# A helical minibinder against ribosome-binding factor A

The starting design was a 65-residue minibinder that lay with its first and third helices against ribosome-binding factor A from Chlamydiota. Every structure and binding effect described here was predicted by computation, and none was measured.

Target sequence: MQRKRIKRLNSLLKEVLADVVMKEVKDPRLAPLVTVTNVNISNDLHHAKVYVSIIGNDKEKRETLEALESGAGFIAISASKKVTMRYFPALIFKLDTTVEEQMKVDSLIEKIHREDEKRQTDNHS

Starting binder: ESLAERRKRMLLKRMRERGMSDAGIEYVINTYDELIARSDELTETQKLVRLNAAYRAARAADEAQ

Computed backbone of the complex, before any changes:
Amino acid sequence: MQRKRIKRLNSLLKEVLADVVMKEVKDPRLAPLVTVTNVNISNDLHHAKVYVSIIGNDKEKRETLEALESGAGFIAISASKKVTMRYFPALIFKLDTTVEEQMKVDSLIEKIHREDEKRQTDNHS
Amino acid sequence: ESLAERRKRMLLKRMRERGMSDAGIEYVINTYDELIARSDELTETQKLVRLNAAYRAARAADEAQ
Repeated sequence: MQRKRIKRLNSLLKEVLADVVMKEVKDPRLAPLVTVTNVNISNDLHHAKVYVSIIGNDKEKRETLEALESGAGFIAISASKKVTMRYFPALIFKLDTTVEEQMKVDSLIEKIHREDEKRQTDNHS
Repeated sequence: ESLAERRKRMLLKRMRERGMSDAGIEYVINTYDELIARSDELTETQKLVRLNAAYRAARAADEAQ
């Protein structure tokens, strides 16, 4: 029962927070695309971890997180108007590292393929 | 307006605000359109990885100018 309620709250918050971040946060430090990928509300419902994926270079990602953190109160107030909750959780923004980890794996595979191609070319030249 | 269309519009708007070249913007937008057209073939993570790579390449090309 509580697992179903927490799961529903996480899904609801994910949708509402994605909408608020896209439509209502006007901070110029935001990267061109910020996606809310997961929300994890605490069992006491006082805090919610909001995982975001950010399209940008390392500097743009850092600046975007800073903007979200500085705007967390505004985002919470805006989101609270869109849901029926007795107490809206404090928001903690985290970078979703899944994309970065997959990019590292893809880069390593590409490097290995280039080295294999270079060895074959050098052997024939 | 679908979520994909709204995301595209915001992506375009913000890339323009950052002063990206027309060529860079076109490259990223074409990548985005391709990823949406193939959405059933790719996970959300795979799409984000490809889009991030396209964006970084466009930014690097502009900065080299």

Helix 1 ran from the target's M22 and K23 along its L30–L33 loop. Helix 3 lay across the target's I54–G56 stretch and the helix bearing V99 and M103. The two met at the target's E60, which paired with binder residues R18 and R59. Each step mutated the parent, meaning the best design so far, and was compared with it.

## Step 1: L3→Q, R14→L, R59→K

In the parent, L3 grazed the target's M22, and R59 formed its salt bridge. R14 lay against target residues L30 and P32 and hydrogen-bonded to the backbone of A31. The variant was predicted to bind far worse and had no reliable pose. Leucine cannot donate a side-chain hydrogen bond, which may have mattered, but the three effects could not be separated.

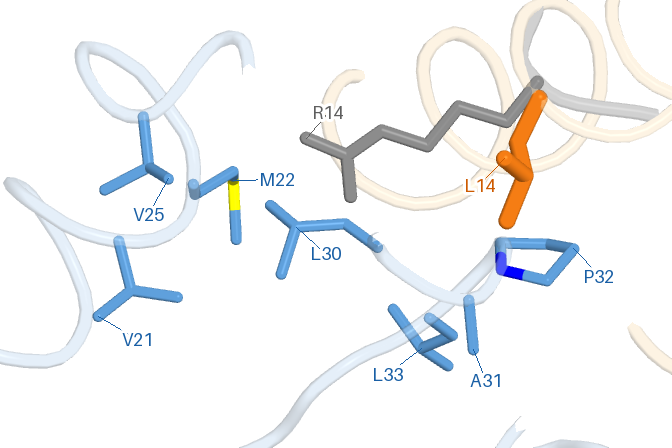
R14→L is overlaid on the parent's pose near target residues L30, A31 and P32, with the old side chain gray, the new one orange and the target blue. These views use one predicted model apiece and draw its polar contacts as dashes; only those that persist from model to model count as bonds in the text.

## Step 2: R6→I, M15→R

The binder's R6 rested on the target's M22 and K23, close to the lysine's like charge, while M15 touched the target's P32. These mutations were expected to hurt, and the binder's placement became uncertain. Putting a charge against the proline ring was one plausible cost.

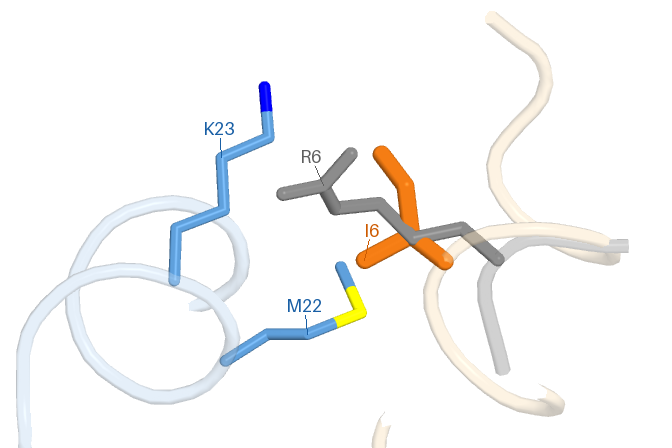
R6→I is shown beside the target's M22 and K23.

## Step 3: R6→D, L11→P, R56→P

Besides R6, this step changed L11, which touched the target's P32, and R56, which bonded to the target's G56 backbone and D58 while sitting near the positive K61. The set was predicted to destabilize the complex, and no dependable pose emerged. Proline lacks the backbone NH that a helix needs, so both binding helices may have been disturbed.

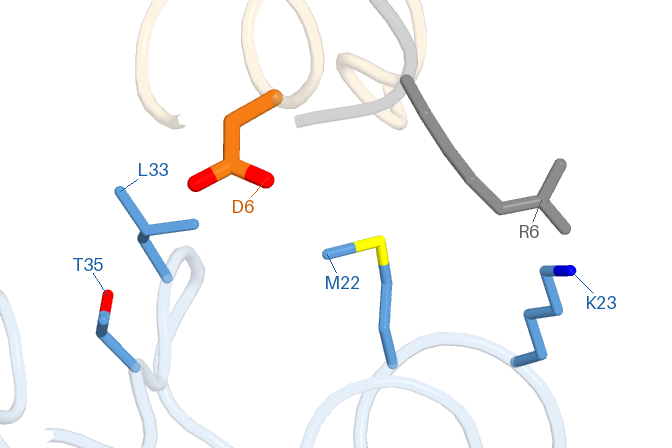
R6→D is overlaid on the parent's pose near the target's M22 and K23.

## Step 4: R14→Y, V49→Q

R14 held the target's L30–P32 segment, and the binder's V49 sat against target residues V99, Q102 and M103. Worse binding was predicted, again without a settled pose. Losing arginine's backbone bond or placing an amide on a largely nonpolar patch could each have contributed.

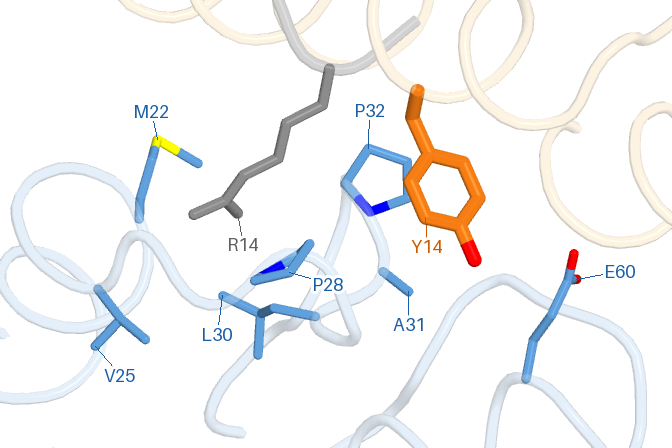
R14→Y is shown with the target's L30, A31 and P32.

## Step 5: M10→R, R14→F

The binder's M10 only brushed the target's M22 and P32, one turn from R14 and its hold on the loop. The pair was expected to hurt. R10 touched the target's P32 and bonded to the M22 backbone, and L48 gained the target's T35. However, F14 lay on the target's P32 and E60 without the A31 bond, M15 left P32, and R18 lost both P32 and its bond to L30. A looser grip on the loop probably outweighed the gains.

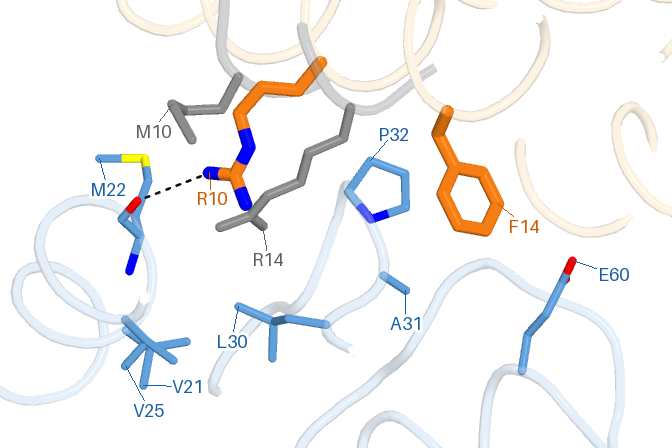
R14→F and M10→R are shown with the target's M22, A31, P32 and E60.

## Step 6: R6→F, K47→R

R6 lay on the target's M22 and K23, whereas the binder's K47 had no lasting contact. Predicted binding was essentially unchanged, so the parent stayed. F6 covered the same target residues, and R47 remained out of contact. Position 6 seemed to need packing more than a particular charge.

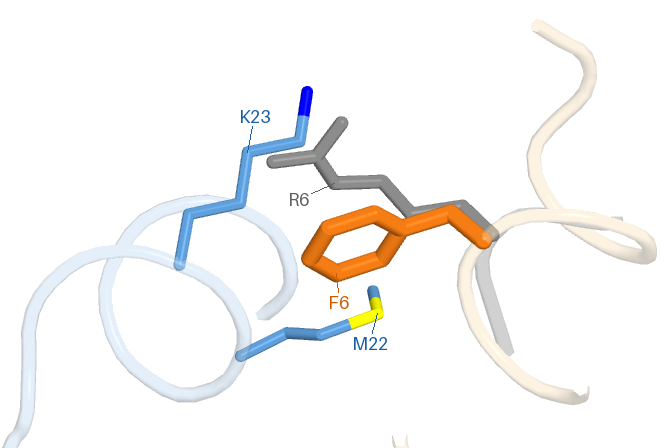
R6→F is shown against the target's M22 and K23.

## Step 7: R6→L, Y55→F

Along with R6, this step changed the binder's Y55, which touched target residues P32, I55, G56 and E60 and hydrogen-bonded to E60. The variant was predicted to bind worse. L6 kept the arginine's partners, but F55 retained only the target's P32 and I55. Helix 1 also shifted toward the target's M22, with R14 leaving L30 and A31 and R7 leaving L33. The missing tyrosine hydroxyl was the likelier cause, though it was not tested alone.

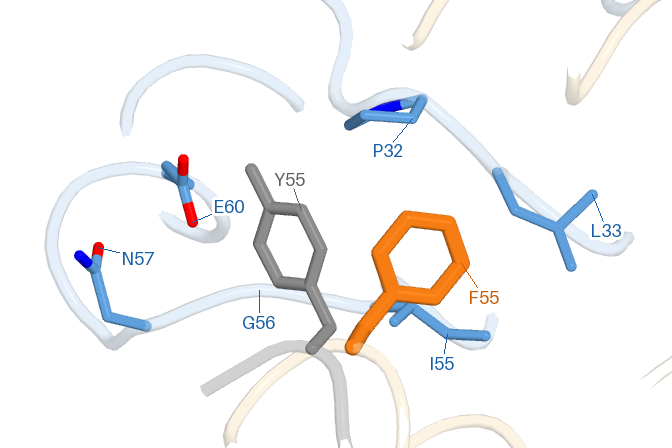
Y55→F is shown among the target's P32, I55, G56 and E60.

## Step 8: N52→Q, A53→K

The binder's N52 touched the target's I55 and bonded to the I54 backbone, while A53 made no steady contact. Together the mutations were predicted to stabilize the complex greatly, and the variant became the parent.

The longer Q52 reached target residues I55, V99 and M103 and bonded to the G56 backbone. K53 lay along the target's M103 and formed a salt bridge with D106. Both side chains offer a nonpolar stem and a polar tip, which appeared to suit a hydrophobic patch with polar edges. The gain came even though R56 lost its bonds to the target's G56 and D58, and T45 eased off T98.

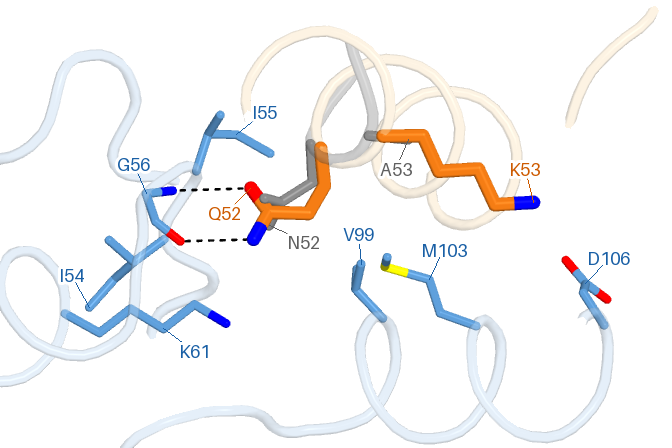
N52→Q and A53→K are shown with the target's I55, G56, V99, M103 and D106.

## Step 9: R14→D, V49→I, R59→E

In the new parent, R14 still held the target's loop, V49 touched its V99, Q102 and M103, and R59 paired with its E60. This combination was expected to hurt badly, and it gave no trustworthy pose. Both charge reversals put acids in the region of the target's E60, so repulsion was a likely factor.

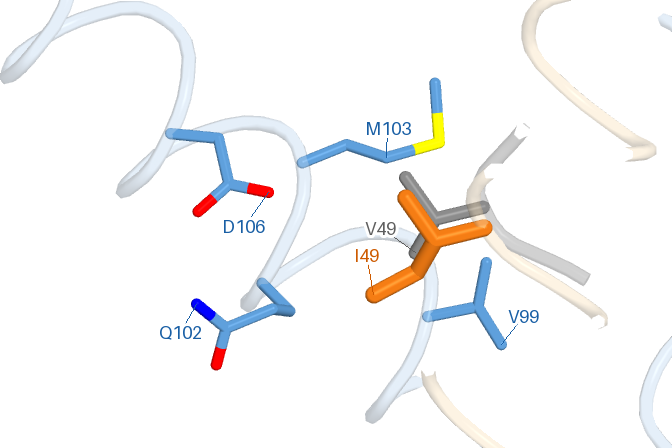
V49→I is shown beside the target's V99, Q102 and M103.

## Step 10: T45→L, R56→Q

The binder's T45 now only skimmed the target's T98 and Q102. R56 leaned on the target's M103, near the like charge of K61. Better binding was predicted, and both mutations were carried forward. L45 packed against the target's T98 and V99, while Q56 hardly met M103. Added nonpolar contact, relief of repulsion, or both could explain the gain.

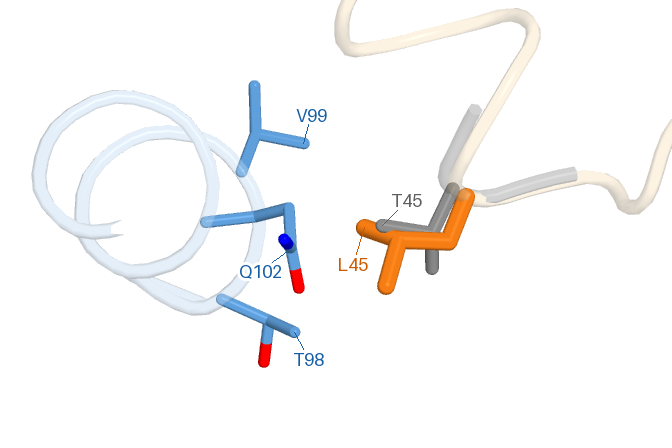
T45→L is shown with the target's T98, V99 and Q102.

## Step 11: R6→Y, R7→Q

R6 covered the target's M22 and K23, and R7 its M22 and L33. The mutations were expected to make little difference and were not kept. Both new residues preserved those contacts, and Y6 added a hydrogen bond to the target's K26 with no evident benefit.

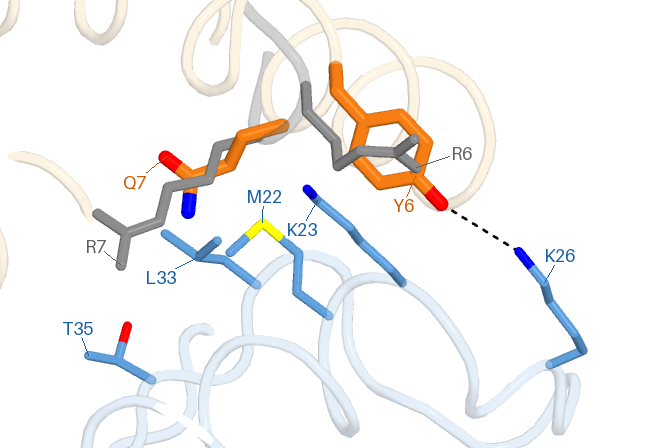
R6→Y and R7→Q are shown with the target's M22, K23, K26 and L33.

## Step 12: R6→Y, Y27→R

The same mutation of R6 was paired with one at Y27, a helix 2 residue with no steady target contact. The complex was predicted to be about as stable as the parent's. Y6 stayed on the target's M22 and K23, this time without the K26 bond, and R7 slipped off L33. R27 found no partner, consistent with a position outside the interface.

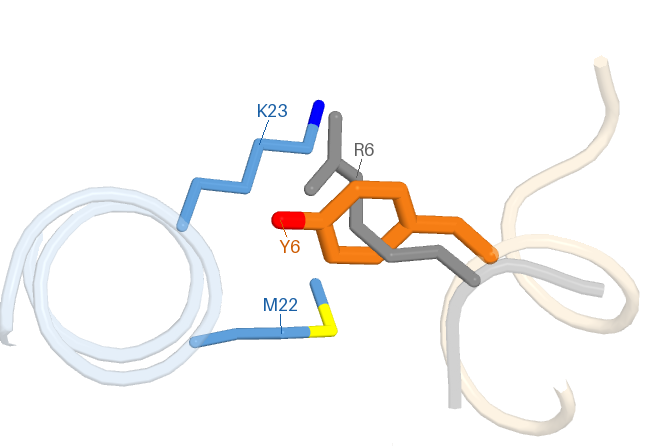
R6→Y is shown next to the target's M22 and K23.

## Step 13: L3→E, L11→M

In the parent, L3 touched the target's M22 and L11 its P32. The variant was predicted to bind about equally well and was set aside. E3 still met the target's M22, and M11 moved to L33, apparently trading one nonpolar contact for another.

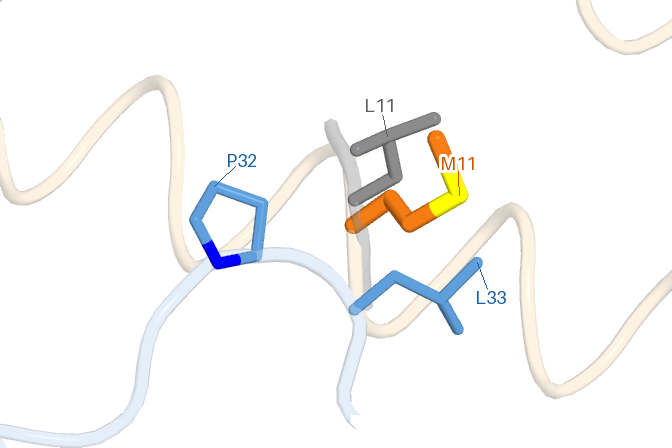
L11→M is shown with the target's P32 and L33.

## Step 14: V49→T, L51→I

The binder's V49 sat on the target's V99 and Q102, and L51 on its I55. The pair was expected neither to help nor to hurt, leaving the parent in place. T49 kept only the target's Q102, I51 stayed on I55, and K53 packed closer to D106. Side chains of similar size seemed to be tolerated here.

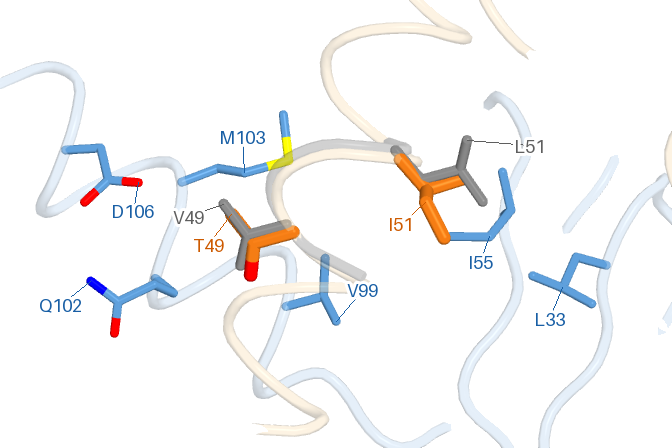
V49→T and L51→I are shown with the target's I55, V99 and Q102.

## Step 15: M10→F, M15→L, K53→Y

M10 had little contact with the target's M22 and P32, M15 rested on P32, and K53 touched M103 and paired with D106. These mutations were predicted to destabilize the complex. F10 gained the target's M22 and K23 and L15 kept P32, but Y53 retained M103 without the salt bridge. Contacts of R7, R14 and L51 with the target's L33, L30 and I55, respectively, also disappeared. The lost charge pair and the looser packing may both have counted.

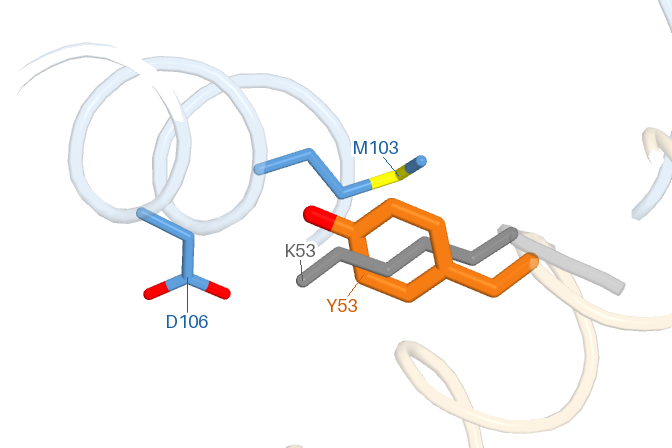
K53→Y is shown with the target's M103 and D106.

## Step 16: R7→Q, M10→L, L11→M

R7 lay on the target's M22 and L33, M10 grazed M22 and P32, and L11 touched P32. The three were expected to help, and this variant replaced the parent. Q7 kept the arginine's partners, L10 settled on the target's M22, and M11 met L33. R7→Q and L11→M had each appeared in neutral variants, which pointed to L10 or to the combination, perhaps through a closer nonpolar fit.

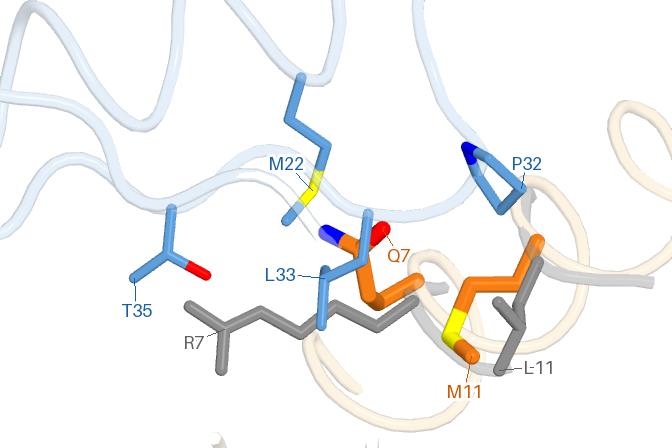
R7→Q and L11→M are shown with the target's M22, P32 and L33.

## Step 17: L51→D, Q52→L, R59→Y

The binder's L51 touched the target's I55, Q52 bridged its I55, V99 and M103 and bonded to G56, and R59 paired with its E60. Much worse binding was predicted, with no credible pose. The mutations placed an acid against a hydrophobic residue and removed both a backbone bond and a salt bridge, any of which could have been costly.

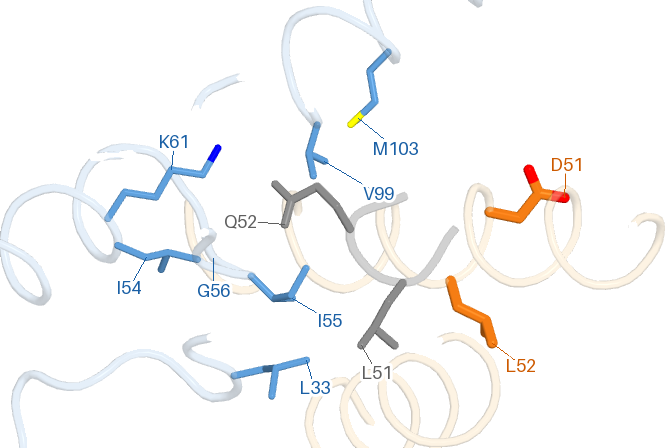
Q52→L and L51→D are overlaid on the parent's pose near the target's I55, G56, V99 and M103.

## The resulting design

The best design came from step 16 and carried R7→Q, M10→L, L11→M, T45→L, N52→Q, A53→K and R56→Q. It had a confidently modelled interface and was predicted to bind far better than the starting design.

Final binder: ESLAERQKRLMLKRMRERGMSDAGIEYVINTYDELIARSDELTELQKLVRLQKAYQAARAADEAQ

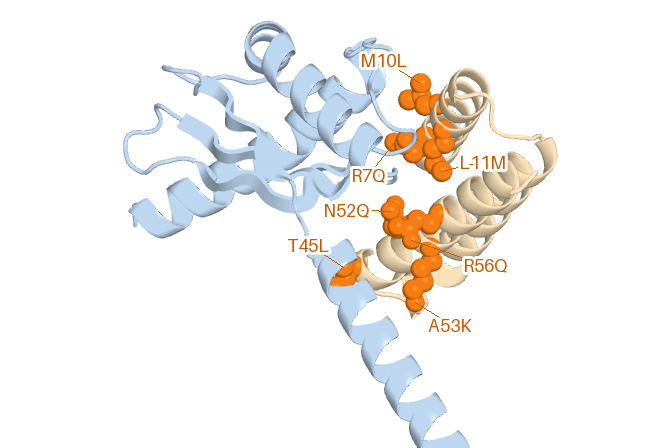
The final complex is shown with the target pale blue, the binder pale orange and the mutated side chains as orange spheres.

## What this target wants from a binder

On helix 1, the predictions favored arginines at 14 and 18 to engage the backbone of the target's R29–A31 stretch. They also favored nonpolar residues at 10, 11 and 15, against the target's M22, L33 and P32. Binder positions 3, 6 and 7 were more permissive.

On helix 3, they favored aliphatic residues at 45, 48, 49 and 51, facing the target's V99 and I55, although threonine was tolerated at 49. The best design had Q52 reaching the target's G56 backbone, K53 pairing with its D106, and a neutral residue at 56 near its K61. The binder's R18, Y55 and R59 surrounded the target's E60.

Every variant that replaced R14, Y55 or R59 was predicted to bind worse, even one with lysine at 59, though each carried other mutations too. The predictions therefore favored keeping those residues and avoiding prolines in the binding helices, acids near the target's E60, and charges pressed against its P32 or I55.